# Changing a minibinder against a YkgJ family cysteine cluster protein

The target is a YkgJ family cysteine cluster protein from Carboxylicivirga, possibly just one domain of it. The site combines a helical face with neighboring strand and loop residues, and the binder is an 84-residue helical miniprotein.

Target sequence: MAQTNDYRTLRDEIDSSTIKLWDEHEQNMACKKGCDKCCLNFDVFPIEFDYIKEQMQAHYPLVLEQKRPEKLGEACFFLNQHQCSIYSVRPIICRTHGYPLLYMNEEGDQWELSHCELNFTKVDEEYFHEDNCYLQDTYNSRLFMMNKEYIKTAHPDKGEFDLIPLTELLK

Starting binder: NDDDEDEDDLEFKEWIIRFVEEILRENGIDLDEDLDEEGEEEELRRLRRIFREVLEKMQLPEGFIAQAMSIVTRYLRRRLRRRQ

Predicted structure:
């Protein structure tokens, strides 16, 4: 089955968007390779989990041979000496962290903006507009709907809101 | 067209709305009750609190709870206003 190909397309679109955002915002972003302040142990939808497992088998087979930890700390298990040991195959949440995220508030009546507190410390709110922010709601909707269809065949025992810890990649 | 993004948003919204309708039915909540304008605002606040609590018990990815709540709030507001 090629149902994870739709997820790969979404992933590629997000990467293209974040490259554009980086080019525009680089001077206002403190994020660099080696910054690990936001590396937490995230759970992911099954479609994303299965894609990452496949990519890890191809690109990081030795990481897959590690034993699953008996006890999980707050910091991401894949963080090694301030660097992500699976950097190229990180889940979407890790690929978009630090960028200005634009989303609708819970009341449904105003757009809100969120970014890492270390970033954008020298600009005001007028700096941000729709064309220079990451449109979180749209990508979230696509990811959810892809996963909902994906699990009907790939994980028929899971519900639409079920997530998988990334440490389950390990033995 | 830019409609491709709107289609995915519409499908997600419809899925959330069906989820909302199921929760309302399971809890015996009737949105068709006659309320005045003040009662409508009070009921909206009560229902939003209920749905927030339901969604917070789920372990959703970052941002999904807020996105779902925006859909819930707009749906409830539309349903309650229709009776006026």
């Amino acid at each position: 089955m090629a149902q994870t190909n739709d997820y790969r397309t979404l992933r590629d679109e997000i990467d293209s968007s974040t490259i554009k955002l980086w080019d525009e915002h680089e001077q206002n972003m403190a994020c660099k390779k080696g910054c690990d302040k936001c590396c937490l142990n995230f759970d992911v939808f099954p479609i994303e989990f299965d894609y990452i497992k496949e990519q890890m088998q191809a690109h990081y087979p030795l990481v897959l041979e590690q034993k699953r930890p008996e006890k999980l700390g707050e910091a991401c298990f894949f963080l090694n000496q301030h660097q992500c040991s699976i950097y190229s195959v990180r889940p979407i949440i890790c690929r978009t962290h630090g960028y200005p995220l634009l989303y609708m508030n819970e009341e449904g009546d105003q757009w809100e903006l969120s970014h890492c507190e270390l970033n954008f410390t020298k600009v005001d709110e007028e700096y941000f507009h729709e064309d220079n922010c990451y449109l979180q709601d749209t990508y979230n909707s696509r990811l959810f709907m892809m996963n909902k269809e994906y699990i009907k065949t790939a994980h028929p025992d899971k519900g639409e809101f079920d997530l998988i810890p990334l440490t389950e990649l390990l033995k | 067209n830019d409609d491709d993004e709107d289609e995915d948003d519409l499908e997600f919204k419809e899925w959330i709305i069906r989820f909302v309708e199921e929760i309302l039915r399971e809890n015996g909540i009737d949105l068709d009750e006659d309320l005045d304008e003040e009662g409508e605002e009070e009921e909206l606040r009560r229902l939003r609190r209920i749905f927030r609590e339901v969604l917070e018990k789920m372990q959703l990815p970052e941002g999904f709870i807020a996105q779902a709540m925006s859909i819930v709030t707009r749906y409830l507001r539309r349903r309650l206003r229709r009776r006026q």

The binder's first helix lies against target S141, F144 and M145. Its second helix and the following loop reach target F45, F161 and the acidic E106 and E107, while its third helix runs past target N140 and G108.

All structures here are computed, and every verdict on binding is a prediction from a modeled interface, with nothing measured. Each trial modifies the best design so far and is compared with it.

## Trial 1: R to L at position 48, F to L at position 64

Together, these changes probably impair binding severely. Binder R48, in the second helix, forms a salt bridge with target E107, and F64, in the third, rests against target F45, N140 and F144. Leucine supplies neither the charge nor the ring. The variant has no reliable pose, and either loss could be responsible, so both residues stay.

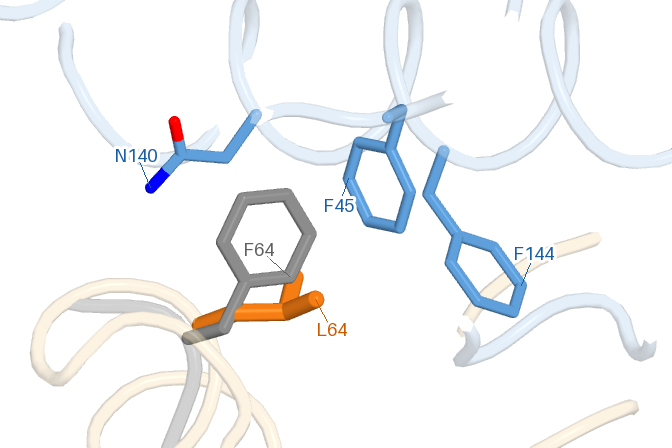
F to L at position 64 near target F45, N140 and F144, with the old side chain gray, the new one orange and the target's residues blue. Here and below, any dashes link polar atoms that lie close in one sampled model; a bond that most other predictions lack is treated as absent in the text.

## Trial 2: W to F at position 15

The thing to know about this change is that it is predicted to strengthen the interaction. In the first helix, W15 touches target F144, K148 and E160. Phenylalanine keeps those partners and adds F161, suggesting that a smaller hydrophobic group fits more comfortably. Binder L60 also takes over from P61 against target F45. F15 carries forward.

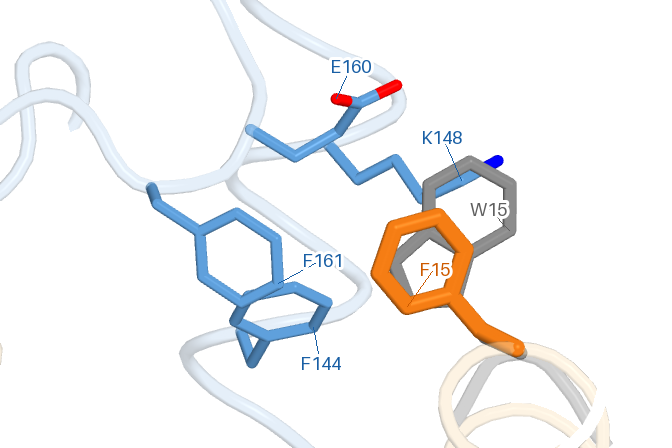
W to F at position 15, with target F144, K148, E160 and F161.

## Trial 3: A to Q at position 66

Predicted binding after this change: sharply reduced. Binder A66, in the third helix, only grazes target E106. The longer glutamine may crowd that loop, but no dependable pose emerges to show it. Alanine stays.

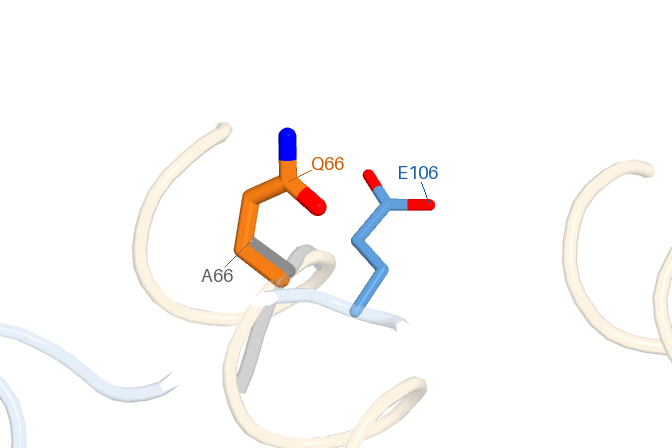
A to Q at position 66 beside target E106, with the variant overlaid on the earlier pose.

## Trial 4: F to W at position 64

The tryptophan variant is, by prediction, no real gain and no real loss. It keeps phenylalanine's contacts with target F45, N140 and F144 and also reaches L143. There seems to be room for a larger ring but little reward for it, so F64 remains.

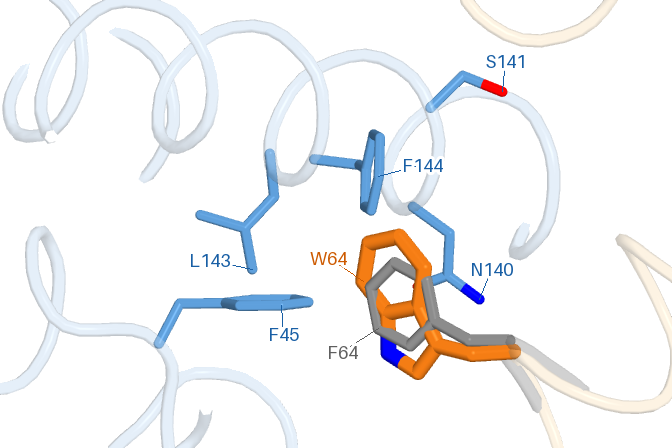
F to W at position 64, with target F45, N140, S141, L143 and F144.

## Trial 5: F to I at position 12

This change probably weakens binding a great deal. Binder F12 lies across S141, F144 and M145 on the target helix. Isoleucine is also hydrophobic, but its shorter, branched shape may not cover the same surface. The complex can no longer be modeled with confidence, and F12 is kept.

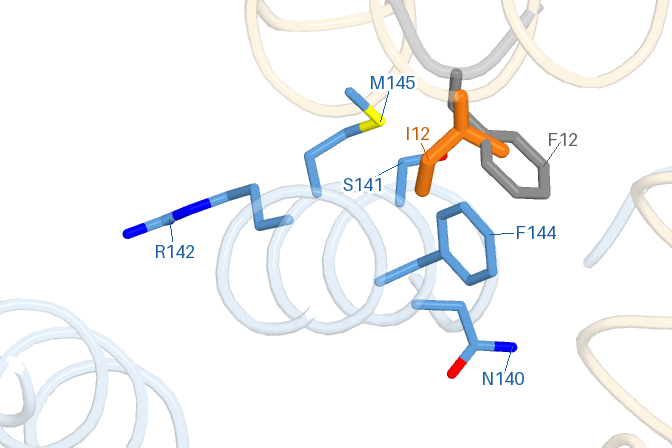
F to I at position 12, overlaid on the earlier pose, with target N140, S141, R142, F144 and M145.

## Trial 6: L to N at position 60

What matters about asparagine here is that it is expected to weaken the interaction greatly. L60, in the binder's loop, sits against target F45 and F161. A polar amide is presumably a poor partner for those rings, and no convincing pose results. The change is dropped.

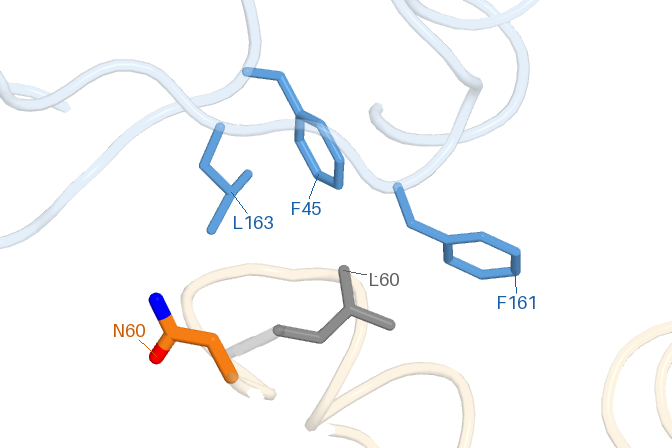
L to N at position 60, overlaid on the earlier pose, with target F45, F161 and L163.

## Trial 7: L to V at position 60

Modeled binding after this change: much reduced. Valine preserves the hydrophobic character but is shorter and branches closer to the backbone, so it may not meet target F45 and F161 as leucine does. Its placement is uncertain, and L60 stays.

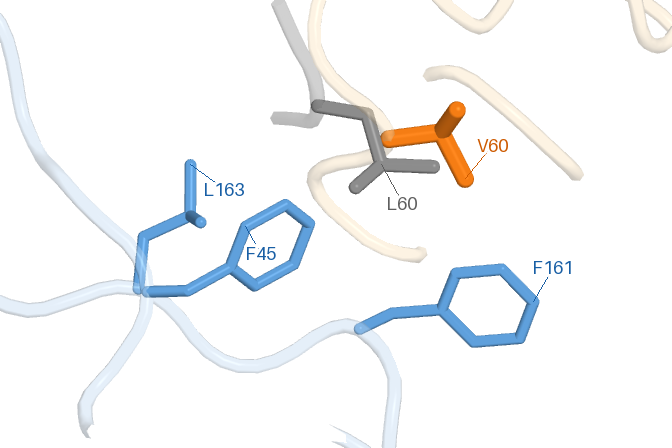
L to V at position 60, overlaid on the earlier pose, with target F45, F161 and L163.

## Trial 8: M to I at position 58

The isoleucine variant is one to drop, with far worse predicted binding. Binder M58, at the end of the second helix, leans on target F161. Methionine's flexible, unbranched chain may reach the ring in a way isoleucine cannot, though there is no trustworthy pose to check.

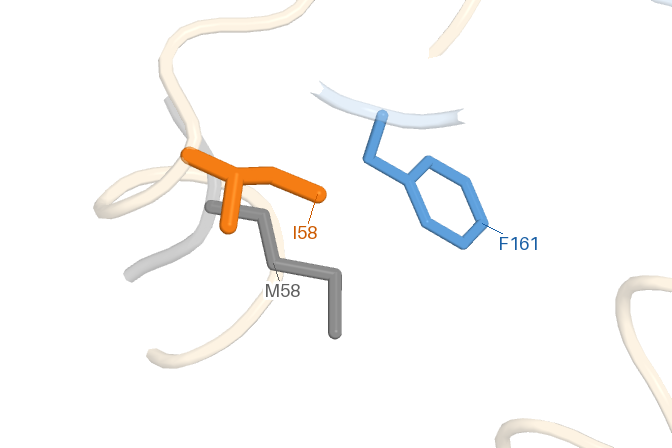
M to I at position 58, with target F161.

## Trial 9: L to Y at position 60

Tyrosine here probably impairs binding badly. It still touches target F45 but trades F161 for L163, while neighboring binder P61 loses its own contact with L163. The bulky ring appears to disturb how the loop sits, so leucine is retained.

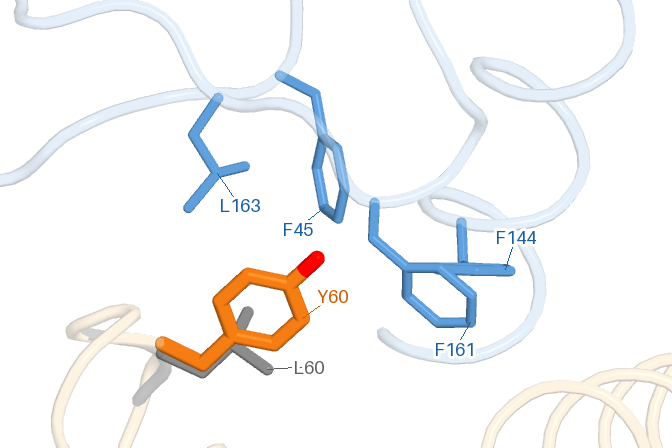
L to Y at position 60, with the old binder overlaid on the new pose and target F45, F144, F161 and L163 shown.

## Trial 10: D to F at position 8, D to E at position 9

The point about this pair is that it is predicted to strengthen the interaction. In the first helix, D8 touches only target R142, whereas F8 spreads over S141, R142 and M145. D9 hydrogen-bonds to target S141, while the longer E9 bonds to the side chain and backbone of T138.

Binder Q67 loses its hydrogen bond to target N140. The wider packing, the new bonds or both may outweigh that loss. Both changes carry forward.

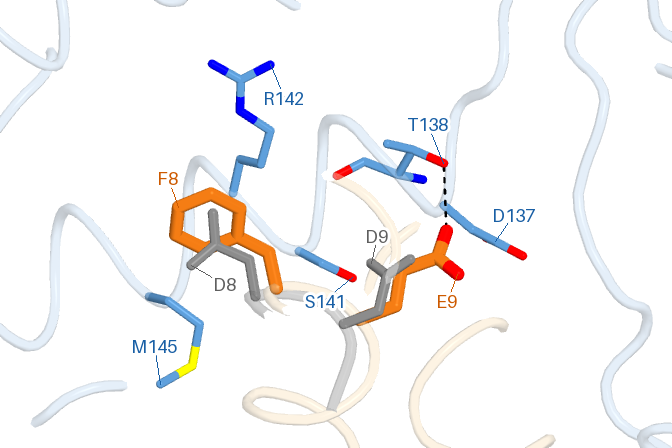
D to F at position 8 and D to E at position 9, with target D137, T138, S141, R142 and M145.

## Trial 11: G to I at position 63

Expected binding after this change: far lower. Binder G63, in the loop just before the third helix, brushes target Q136 and N140. Isoleucine could be too bulky there, or could restrict a backbone shape that glycine allows. Without a credible pose the cause stays open, and glycine remains.

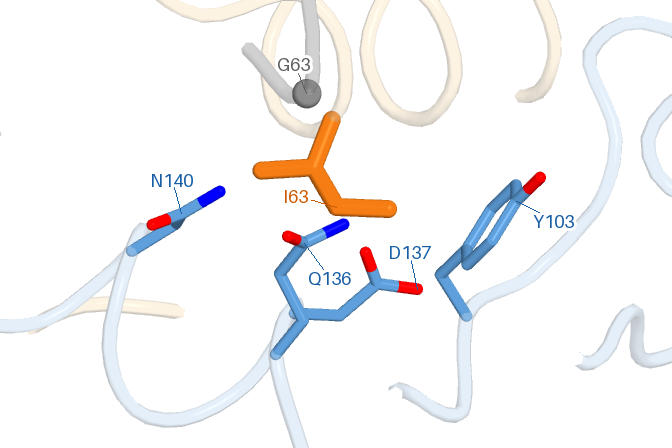
G to I at position 63, overlaid on the earlier pose, with target Y103, Q136, D137 and N140.

## Trial 12: R to H at position 52, M to L at position 58

This double variant is a discard, predicted to bind far worse. Binder R52, in the second helix, makes a salt bridge with target E106 that a shorter, mostly neutral histidine is unlikely to replace. Leucine meanwhile puts a branched chain where M58 meets target F161. The pose is unresolved, and the blame cannot be divided.

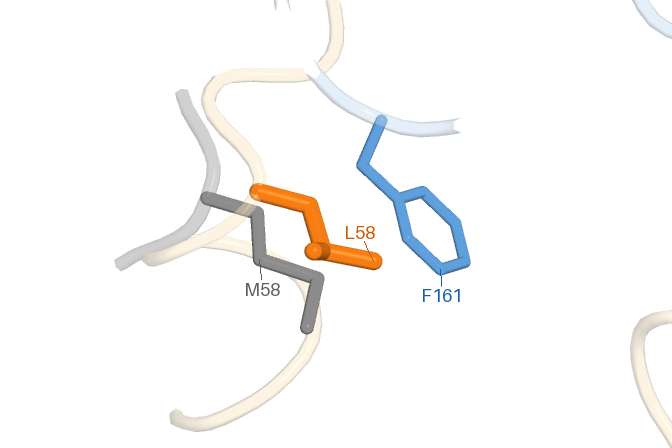
M to L at position 58 beside target F161, with the variant overlaid on the earlier pose.

## Trial 13: F to H at position 8, E to Y at position 62

These changes probably make little difference to binding. Binder H8 keeps target R142 but gives up S141 and M145. In the loop, E62 sits near the like charge of target E106, while Y62 removes that pairing and touches target L101. A loss and a gain may cancel, or both may be minor. Neither change is kept.

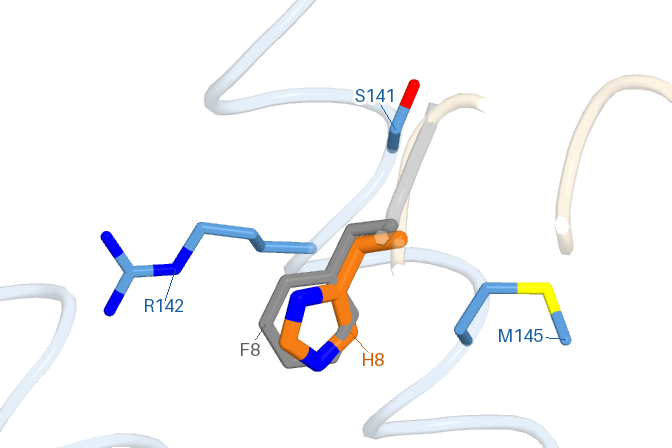
F to H at position 8, with target S141, R142 and M145.

## Trial 14: F to L at position 8, L to A at position 60

The thing to know about this pair is that it is predicted to weaken the interaction. Binder L8 retains only target R142, and A60 keeps F161 but loses F45. Binder E11 also leaves target M145, and F19 leaves F161.

New contacts, including a salt bridge from binder E5 to target R142, apparently do not make up for the thinner packing. The best design so far stands.

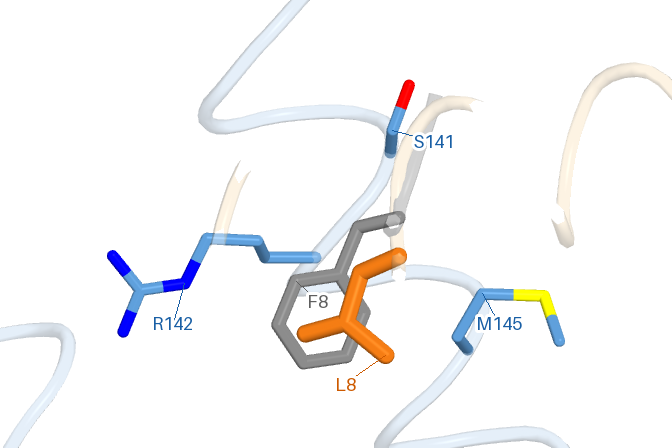
F to L at position 8, with target S141, R142 and M145.

## Trial 15: E to W at position 11, F to M at position 64

Computed binding after these changes: greatly reduced. Binder E11 rests on target M145, where tryptophan may be too large, and methionine removes the ring that F64 sets against target F45 and N140. No reliable pose is found, and either change could be the cause. Both are dropped.

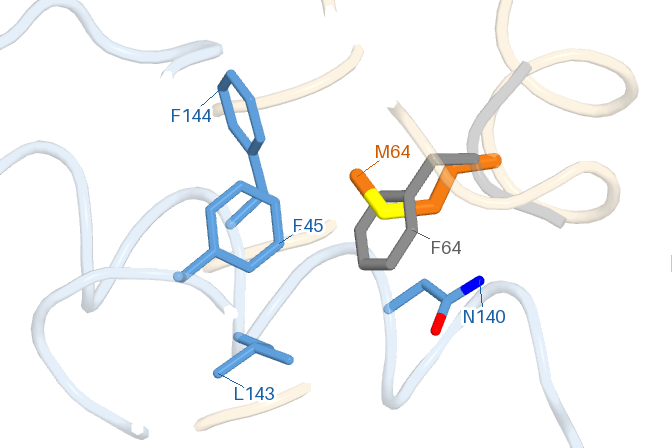
F to M at position 64, overlaid on the earlier pose, with target F45, N140, L143 and F144.

## Trial 16: F to V at position 15

The valine variant is a keeper, predicted to bind better. It holds target F144 and K148, gives up E160 and F161, and picks up M145. Binder I16 now reaches target F161, P61 replaces L60 against F45, and F12 loses M145.

The smaller side chain may let the first helix settle more favorably, even though binder R18 ends up near the like charge of target K148.

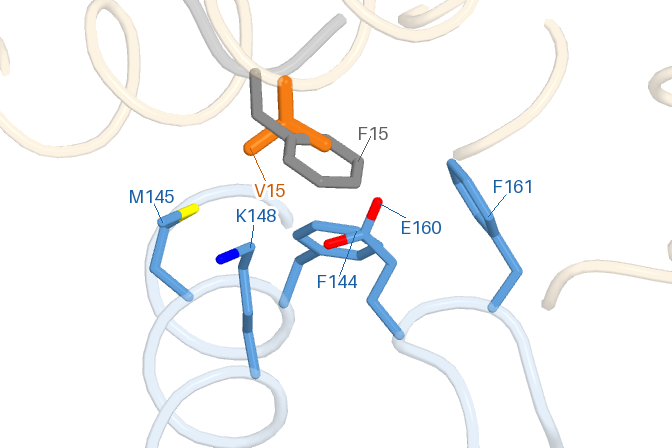
F to V at position 15, with target F144, M145, K148, E160 and F161.

## What this target wants from a binder

The best design overall comes from trial 16 and differs from the start by F8, E9 and V15. Its modeled interface is confident, and its predicted binding is far better than the starting design's.

Final binder: NDDDEDEFELEFKEVIIRFVEEILRENGIDLDEDLDEEGEEEELRRLRRIFREVLEKMQLPEGFIAQAMSIVTRYLRRRLRRRQ

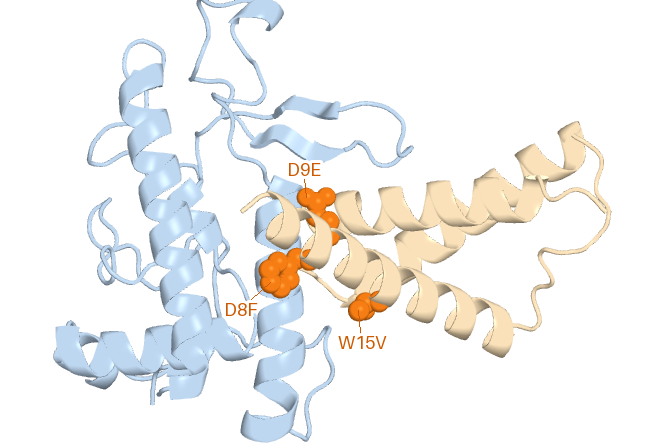
The final complex, with the target pale blue, the binder pale orange and the side chains that differ from the start as orange spheres.

The predictions favor well-fitted hydrophobic packing around target F45, F144, M145 and F161. On the binder, that means phenylalanine at 12, methionine at 58, leucine at 60 and an aromatic ring at 64, where tryptophan does about as well as phenylalanine. At 15, compact valine is preferred to either ring tried.

Along the target helix, they favor F8 and E9 as a pair, covering S141, R142 and M145 and hydrogen-bonding to T138. They also support keeping binder R48 and R52 opposite target E107 and E106, although neither arginine is tested alone.

The changes to avoid, by these predictions, are bulk in place of binder G63 or A66, isoleucine at 12 or 58, and polar, shorter or aromatic replacements for L60.